# Side-chain edits in a minibinder against a PIN domain-containing protein

The target was a PIN domain-containing protein.

Target sequence: MSELYFFDTYAFFEIINGNLNYKKYEEVNVITTVFNLAELNYGLKKEKDEKSANEITEKYRAFLVEVTLDDVKEAMSLKIKNKQMSIPDVIGYIIAKKYNAKFLTGDKEFKDKHNVEFVK

Starting binder sequence: ESPEENVALAEELIGILEAAVKKGNYTMAKSLIGIIYRVAKKFGHKDIKELEKIADEALAVDPERDLKKFKELSKEFVKLAKKITKEKKEALQ

A model of the two together, with the target as the first chain:
């Protein structure tokens, strides 16, 4: 089937760090949210300088889709049933579902969820 | 992704875009226009620059201020995106 992927924050880091298990995802169709890019930018600022972090994060601007309040409400219904999942992850999972994208993650909490591509 | 998989994805996303416009989900429609353009760009079609222009025009319209214009541009986008996708599909056969 056709493959549109939602990149969670873990996926971005693994691609940036050159994890060979993620190499095939360098050429796929990608969406993500500002919450994932916020986590990416913060993590990069801890590991690199501010200029590099901002430049790297900027490369992914085209992947952004908007998150509406209705999306948030739906995600929080999932969150209340899955308290261990982070807010960015549940929002990302709901957004992936909305766009019929696979949720690409290295988080074991999602391994057995529908329409998830788990890669470590 | 194979070219066949990208054609199938474009067909699916165009359908979702049509449904989003019909339901009045214009935020999602704008996102889908951007996504569909990026998928279709991979096809190498001669009309891709025209598709980009229509996408940019549609994305610049605020549907709450000019809904008629947004719907017109969305229809133009869908029509051209379908043509591009169909011609790519035929070229792969």
């Amino acid at each position: 089937m056709s493959e549109l992927y939602f990149f969670d924050t873990y996926a971005f880091f693994e691609i940036i760090n050159g994890n060979l298990n993620y190499k095939k995802y360098e050429e796929v169709n990608v969406i993500t949210t500002v919450f994932n890019l916020a986590e990416l930018n913060y993590g990069l600022k801890k590991e690199k300088d501010e200029k590099s972090a901002n430049e790297i994060t900027e490369k992914y601007r085209a992947f952004l889709v908007e998150v509406t309040l209705d999306d948030v409400k739906e995600a929080m219904s999932l969150k209340i049933k899955n308290k261990q999942m982070s807010i960015p992850d549940v929002i990302g999972y709901i957004i992936a579902k909305k766009y019929n994208a696979k949720f690409l993650t290295g988080d074991k909490e999602f391994k057995d969820k529908h329409n998830v591509e788990f890669v470590k | 992704e194979s070219p066949e998989e990208n054609v199938a994805l474009a067909e699916e996303l165009i359908g979702i875009l049509e449904a989003a416009v019909k339901k009045g989900n214009y935020t999602m429609a704008k996102s889908l226009i951007g996504i569909i353009y990026r998928v279709a760009k991979k096809f190498g079609h001669k009309d891709i620059k025209e598709l980009e222009k229509i996408a940019d025009e549609a994305l610049a319209v605020d549907p709450e201020r000019d809904l008629k214009k947004f719907k017109e541009l969305s229809k133009e986008f869908v029509k051209l995106a379908k043509k591009i996708t169909k011609e790519k599909k035929e070229a792969l056969q």

All structures and binding outcomes below were predicted computationally, and none was measured.

## 1. Glu1→Lys and Arg38→Val

In the starting binder, the first working design, Glu1 rested against target Glu3 and Val28, while Arg38 on helix 2 hydrogen-bonded to the target backbone at Val30 and Ala62. The double mutant was predicted to bind far worse and was set aside. It could not be placed reliably on the target. Valine's side chain cannot make arginine's hydrogen bonds, a plausible cause, but neither edit was tested alone.

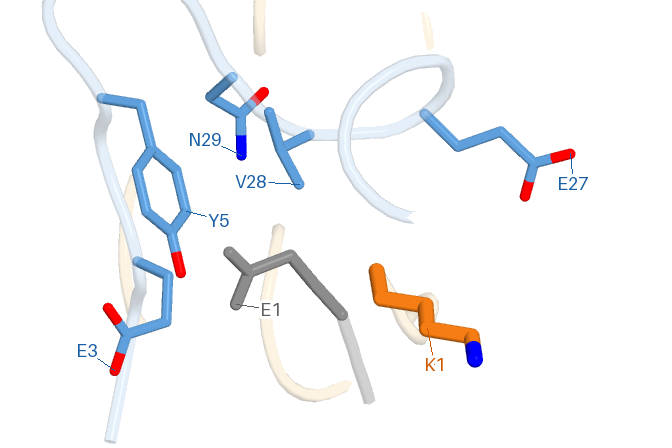
Glu1→Lys, with the old side chain in gray, the new in orange, and target residues including Glu3 and Val28 in blue. These views use one predicted model apiece and draw its polar contacts as dashes; a bond that most other predictions lack is treated as absent in the text.

## 2. Ala8→Leu

Ala8, on the binder's helix 1, had no consistent contact with the target. Predicted binding was essentially unchanged, and alanine stayed. Leucine found no lasting partner either, so its extra hydrophobic surface probably went unused.

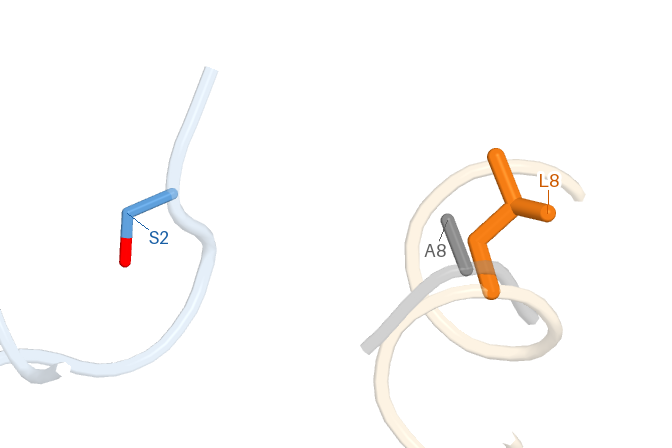
Ala8→Leu, shown with target Ser2.

## 3. Thr27→Val and Ser31→Asn

On helix 2, Thr27 lay against target Glu66 and Thr68, and Ser31 touched target Val65 and Tyr99, hydrogen-bonding to the latter. The pair gave a large predicted gain, and this mutant became the working design. Val27 kept threonine's neighbors. Asn31 kept serine's contacts and also reached target Glu66, bonding to its backbone. The longer amide may have helped by bridging two parts of the target, although the credit could not be divided between the edits.

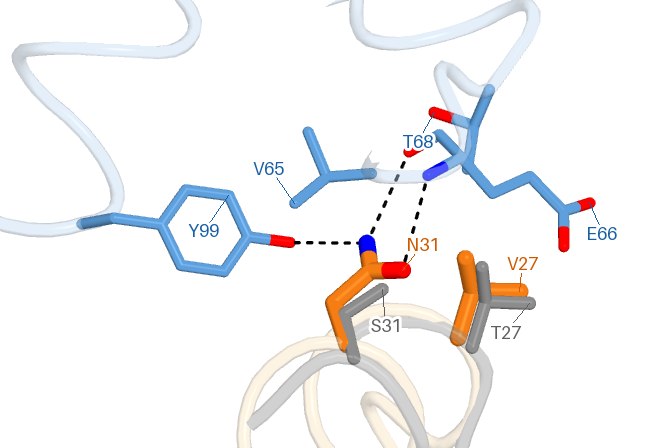
Ser31→Asn and Thr27→Val, with target Val65, Glu66, Thr68 and Tyr99.

## 4. Asn31→His

Binder Asn31 sat against target Val65 and hydrogen-bonded to Tyr99 and the Glu66 backbone. Histidine brought a large predicted loss, so asparagine remained. No dependable model of the complex emerged. The bulkier ring may have been unable to reproduce the amide's bonding geometry.

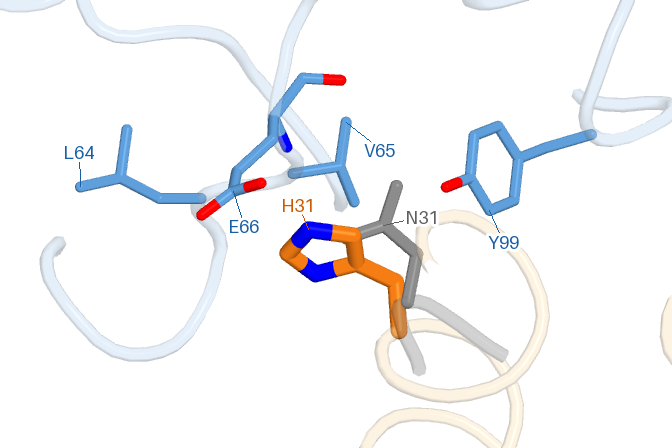
Asn31→His, with target Leu64, Val65, Glu66 and Tyr99.

## 5. Leu9→Asn

From helix 1, Leu9 contacted target Glu3 and the strand residues Leu4 and Asn29. The mutant was predicted to bind worse and was dropped. Asn9 reached only Glu3, suggesting that a larger, nonpolar side chain was needed to cover the strands.

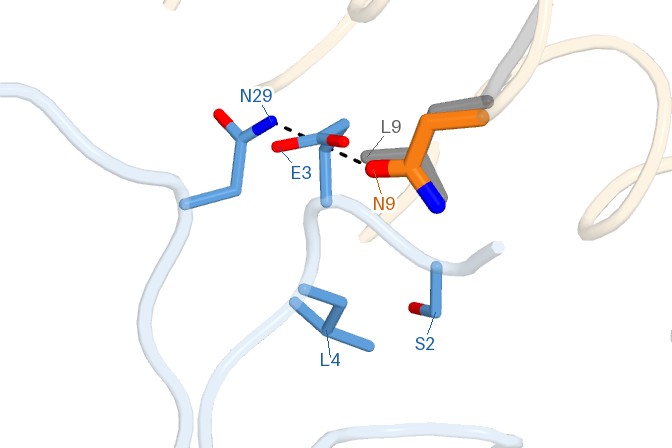
Leu9→Asn, with target Ser2, Glu3, Leu4 and Asn29.

## 6. Glu1→Met

The binder's N-terminal Glu1 touched target Val28 and Glu3, bringing two negative charges close together. Methionine made little difference to predicted binding and was not adopted. It retained only the Glu3 contact, so any relief from repulsion may have been offset by losing Val28.

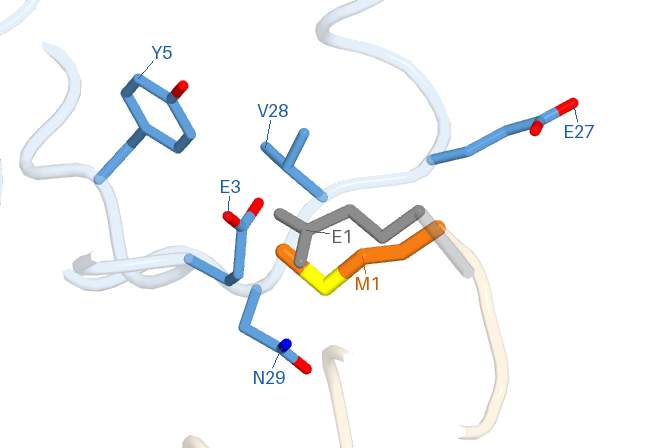
Glu1→Met, with target Glu3, Val28 and nearby residues.

## 7. Glu1→Tyr

The same glutamate, beside target Glu3 and Val28, was next exchanged for tyrosine. The prediction stayed about level, and the working design was retained. Tyr1 only grazed target Glu3. Removing the negative charge was apparently not enough on its own.

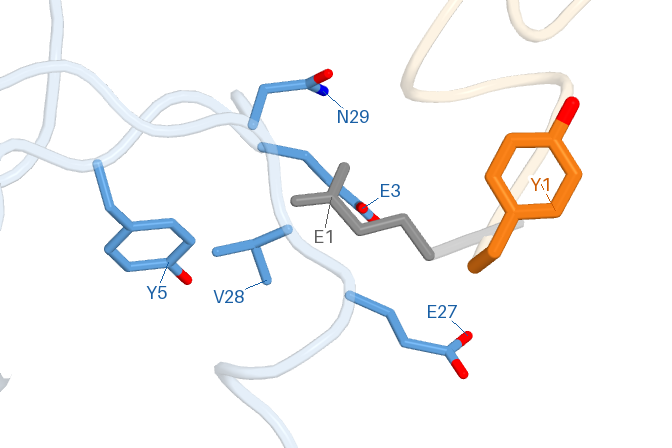
Glu1→Tyr, with target Glu3, Val28 and nearby residues.

## 8. Met28→Val

Met28, on helix 2, leaned on the target's helical residues Lys98 and Tyr99. A predicted loss followed, and methionine was kept. Val28 still touched both, so the contacts alone did not explain the result. A short, branched side chain may have fitted them less closely than flexible methionine.

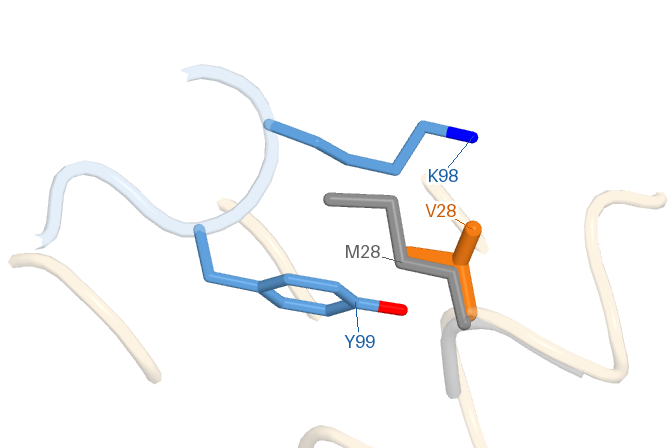
Met28→Val, with target Lys98 and Tyr99.

## 9. Ile35→Met and Lys42→Tyr

On helix 2, Ile35 occupied a hydrophobic patch formed by target Leu4, Ile31, Val65 and Tyr99, and Lys42 hydrogen-bonded to target Asn29. Predicted to bind far worse, this mutant was discarded. Its position on the target was uncertain. Disturbed packing in the patch, loss of the lysine's bond, or both could have been responsible.

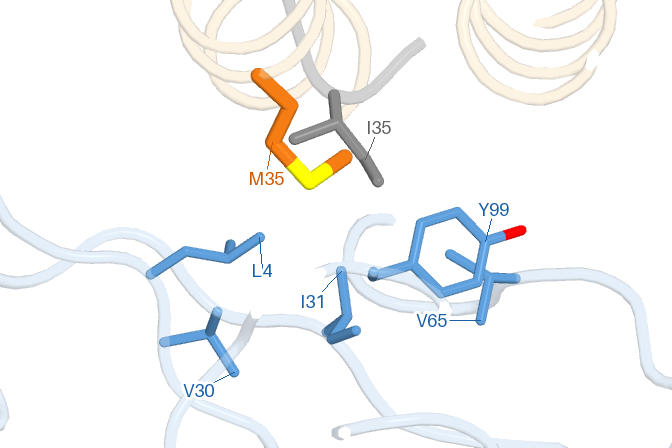
Ile35→Met, with target Leu4, Val30, Ile31, Val65 and Tyr99.

## 10. Ile16→Arg and Asn31→Met

Ile16, on helix 1, only brushed target Asn100, whereas Asn31 bonded to target Tyr99 and the Glu66 backbone. Together the edits caused a large predicted loss, and neither was kept. The modelling settled on no reliable arrangement. Methionine lacks asparagine's hydrogen-bonding amide, but the arginine could also have contributed.

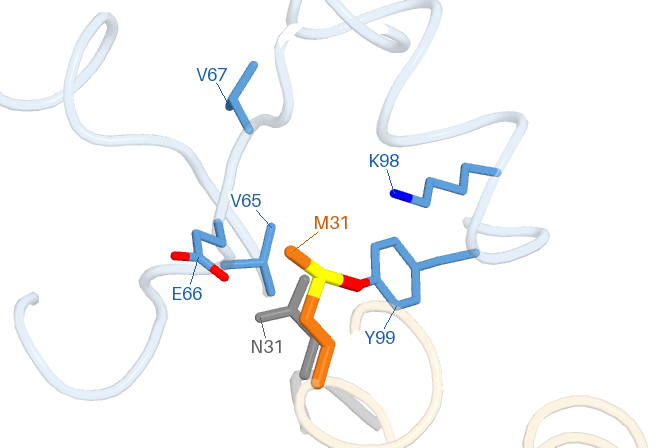
Asn31→Met, with target residues including Val65, Glu66 and Tyr99.

## 11. Ile16→Arg

Here Ile16, with its marginal contact to target Asn100, was replaced alone. The mutant was predicted to bind far worse and was not pursued. The binder lay differently on the target, with Arg16 bonded to the backbone of target Leu64. A long, charged side chain was perhaps incompatible with the original orientation. Because this edit sufficed for a large predicted loss, the preceding mutant said little about Met31.

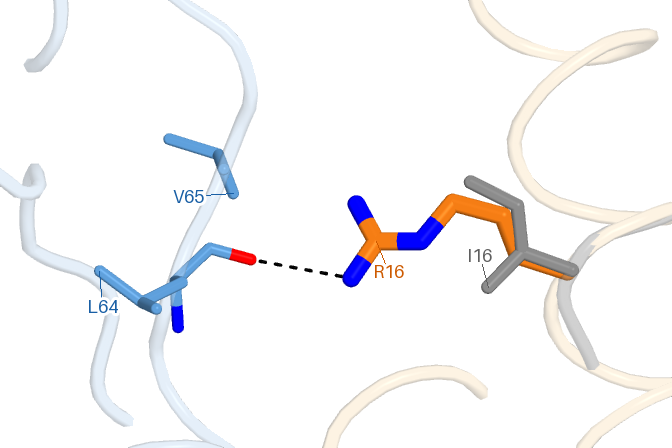
Ile16→Arg, with target Leu64 and Val65 and the old binder superimposed on the new pose.

## 12. Asn6→Lys

Asn6, on helix 1, formed a hydrogen bond with target Asn29. With lysine the design was predicted to bind worse, so asparagine stayed. Lys6 lost the bond and merely skimmed target Ser2, suggesting that the short amide better matched the distance to Asn29.

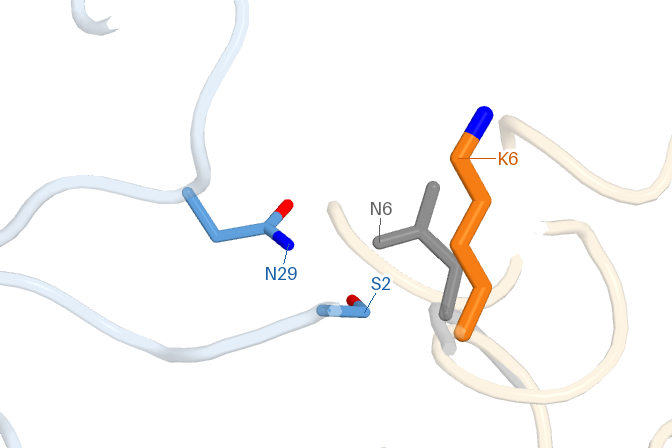
Asn6→Lys, with target Ser2 and Asn29.

## 13. Glu5→Tyr

Glu5, on helix 1, lay against the similarly charged target Glu3. There was no clear predicted gain or loss, and the edit was left out. Tyr5 touched target Met1 and Glu3 without the charge conflict, which implied that these contacts at the target's N-terminus counted for little.

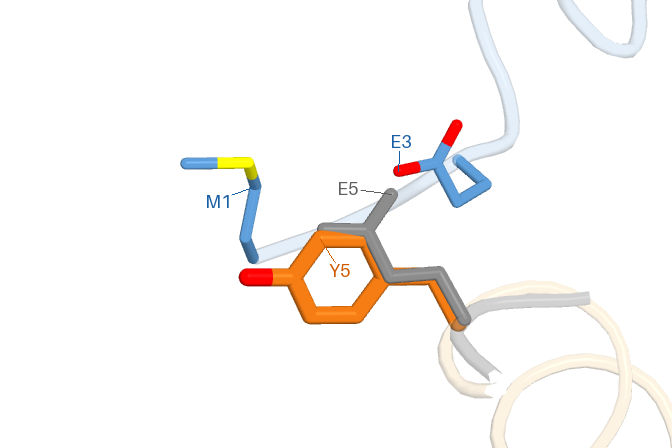
Glu5→Tyr, with target Met1 and Glu3.

## 14. Leu32→Ala and Arg38→His

On helix 2, Leu32 touched target Tyr99, while Arg38 bonded to the backbone of target Val30 and Ala62 and lay along Ala62 and Phe63. The predicted loss was large, and both edits were dropped. The binder shifted, leaving Ala32 without a stable partner. His38 bonded to the backbone of target Ser2, touched Glu3 and Leu4, and made a backbone hydrogen bond with Asn100. Either edit might have removed an anchor for the original orientation.

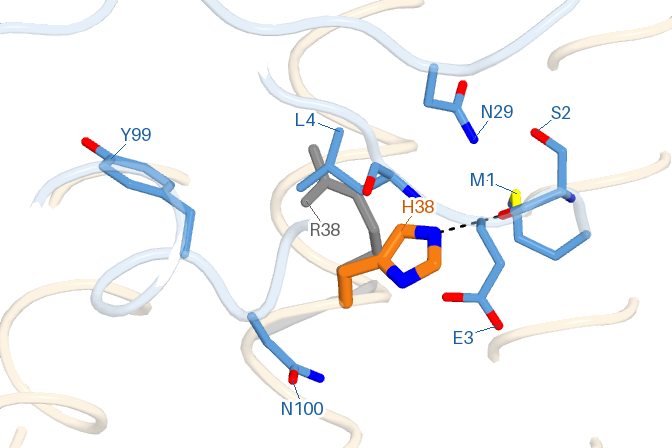
Arg38→His, with target residues including Ser2, Glu3, Leu4 and Asn100 and the old binder superimposed on the new pose.

## 15. Glu1→Ser

Binder Glu1 still sat against target Val28 and the negatively charged Glu3. The serine mutant was predicted to bind better and became the working design. Ser1 both touched and hydrogen-bonded to target Glu3. Since methionine and tyrosine had also removed the charge without benefit, the bond from this small hydroxyl side chain was the likelier explanation.

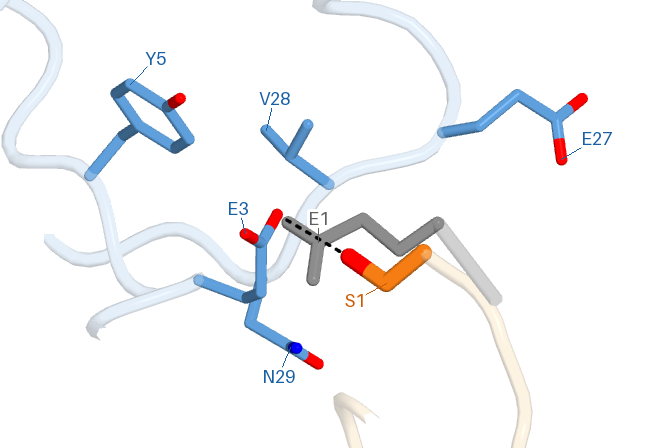
Glu1→Ser, with target Glu3, Val28 and nearby residues.

## 16. Asn25→Asp

Asn25, in a binder loop, made no persistent target contact. Predicted binding held about steady, and asparagine was retained. Asp25 did form a salt bridge with target Lys98, but the attraction may have done little more than repay the cost of displacing water from the charges.

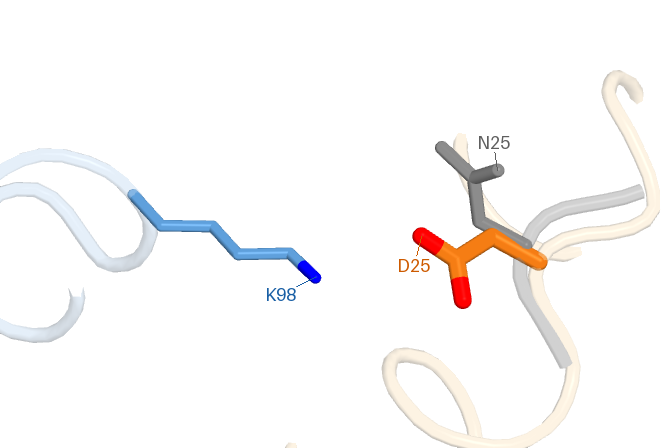
Asn25→Asp, with target Lys98.

## 17. Met28→Ile

Binder Met28 spanned target Lys98 and Tyr99. Isoleucine produced a large predicted loss and was rejected. Ile28 contacted only Tyr99. As with valine, branching near the backbone probably compromised the fit, and hydrophobicity alone did not appear sufficient.

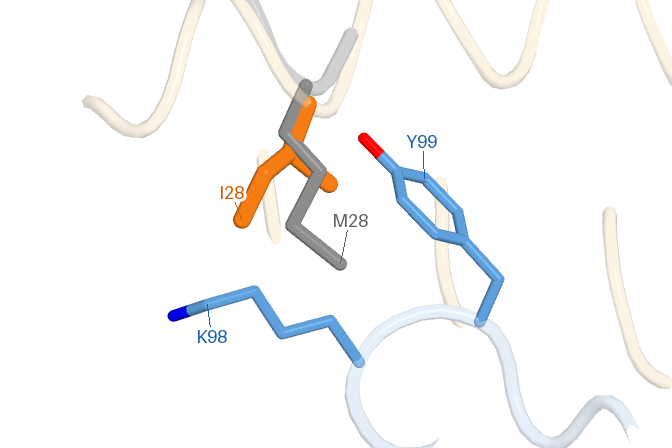
Met28→Ile, with target Lys98 and Tyr99.

## 18. Met28→Gly

This edit removed the side chain that lay against target Lys98 and Tyr99. The mutant was predicted to bind far worse, leaving the working design unchanged. Gly28 scarcely reached Tyr99. Elsewhere, binder Glu12 gained packing against target Asn100, and binder Arg38 lost its packing against target Ala62. Glycine probably left a gap and may also have loosened helix 2.

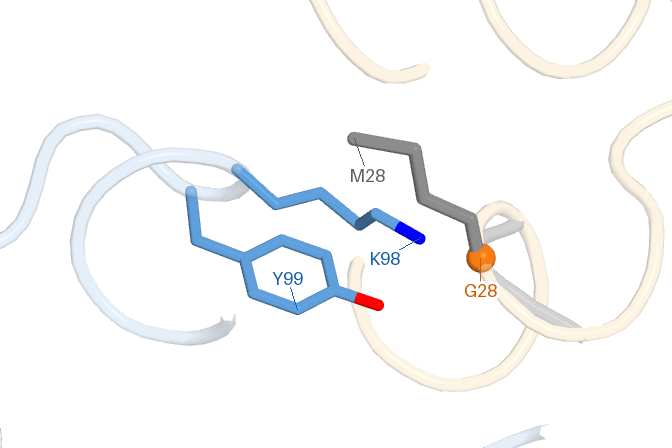
Met28→Gly, with target Lys98 and Tyr99.

## The final design and what the predictions favored

The best design was mutant 15, which carried Glu1→Ser, Thr27→Val and Ser31→Asn. It was predicted to bind far better than the start, with a confidently modelled interface.

Final binder sequence: SSPEENVALAEELIGILEAAVKKGNYVMAKNLIGIIYRVAKKFGHKDIKELEKIADEALAVDPERDLKKFKELSKEFVKLAKKITKEKKEALQ

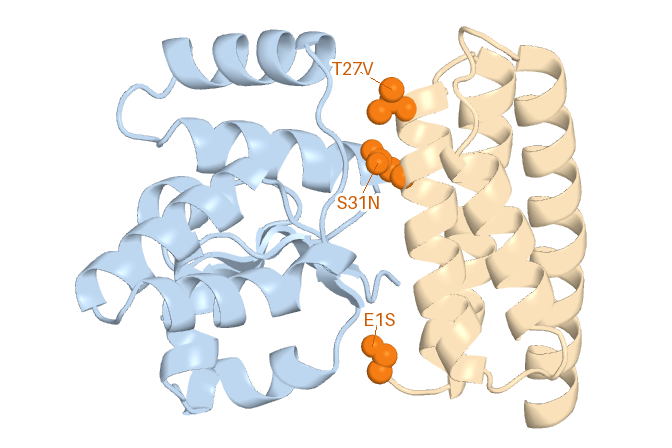
The final complex, with the target in pale blue, the binder in pale orange, and the edited side chains Ser1, Val27 and Asn31 as orange spheres.

The predictions favored a helix 2 that combined nonpolar packing with hydrogen bonds to the target backbone. Binder position 28 did best with long, unbranched methionine across target Lys98 and Tyr99. Asn31, favored together with Val27, linked target Tyr99 to the Glu66 backbone. Hydrophobic Leu32 and Ile35 covered the patch around target Tyr99, Arg38 bonded to the backbone of target Val30 and Ala62, and Lys42 to target Asn29, although these four binder residues were edited only in pairs.

Toward the binder's N-terminus, the predictions preferred a small hydrogen-bond donor at position 1 for target Glu3, a short amide at 6 for target Asn29, and leucine at 9 over the target's strands. They disfavored valine, isoleucine or glycine at 28, histidine at 31, arginine at 16, lysine at 6 and asparagine at 9. Extra bulk at 5 or 8 and a salt bridge from 25 offered no predicted advantage.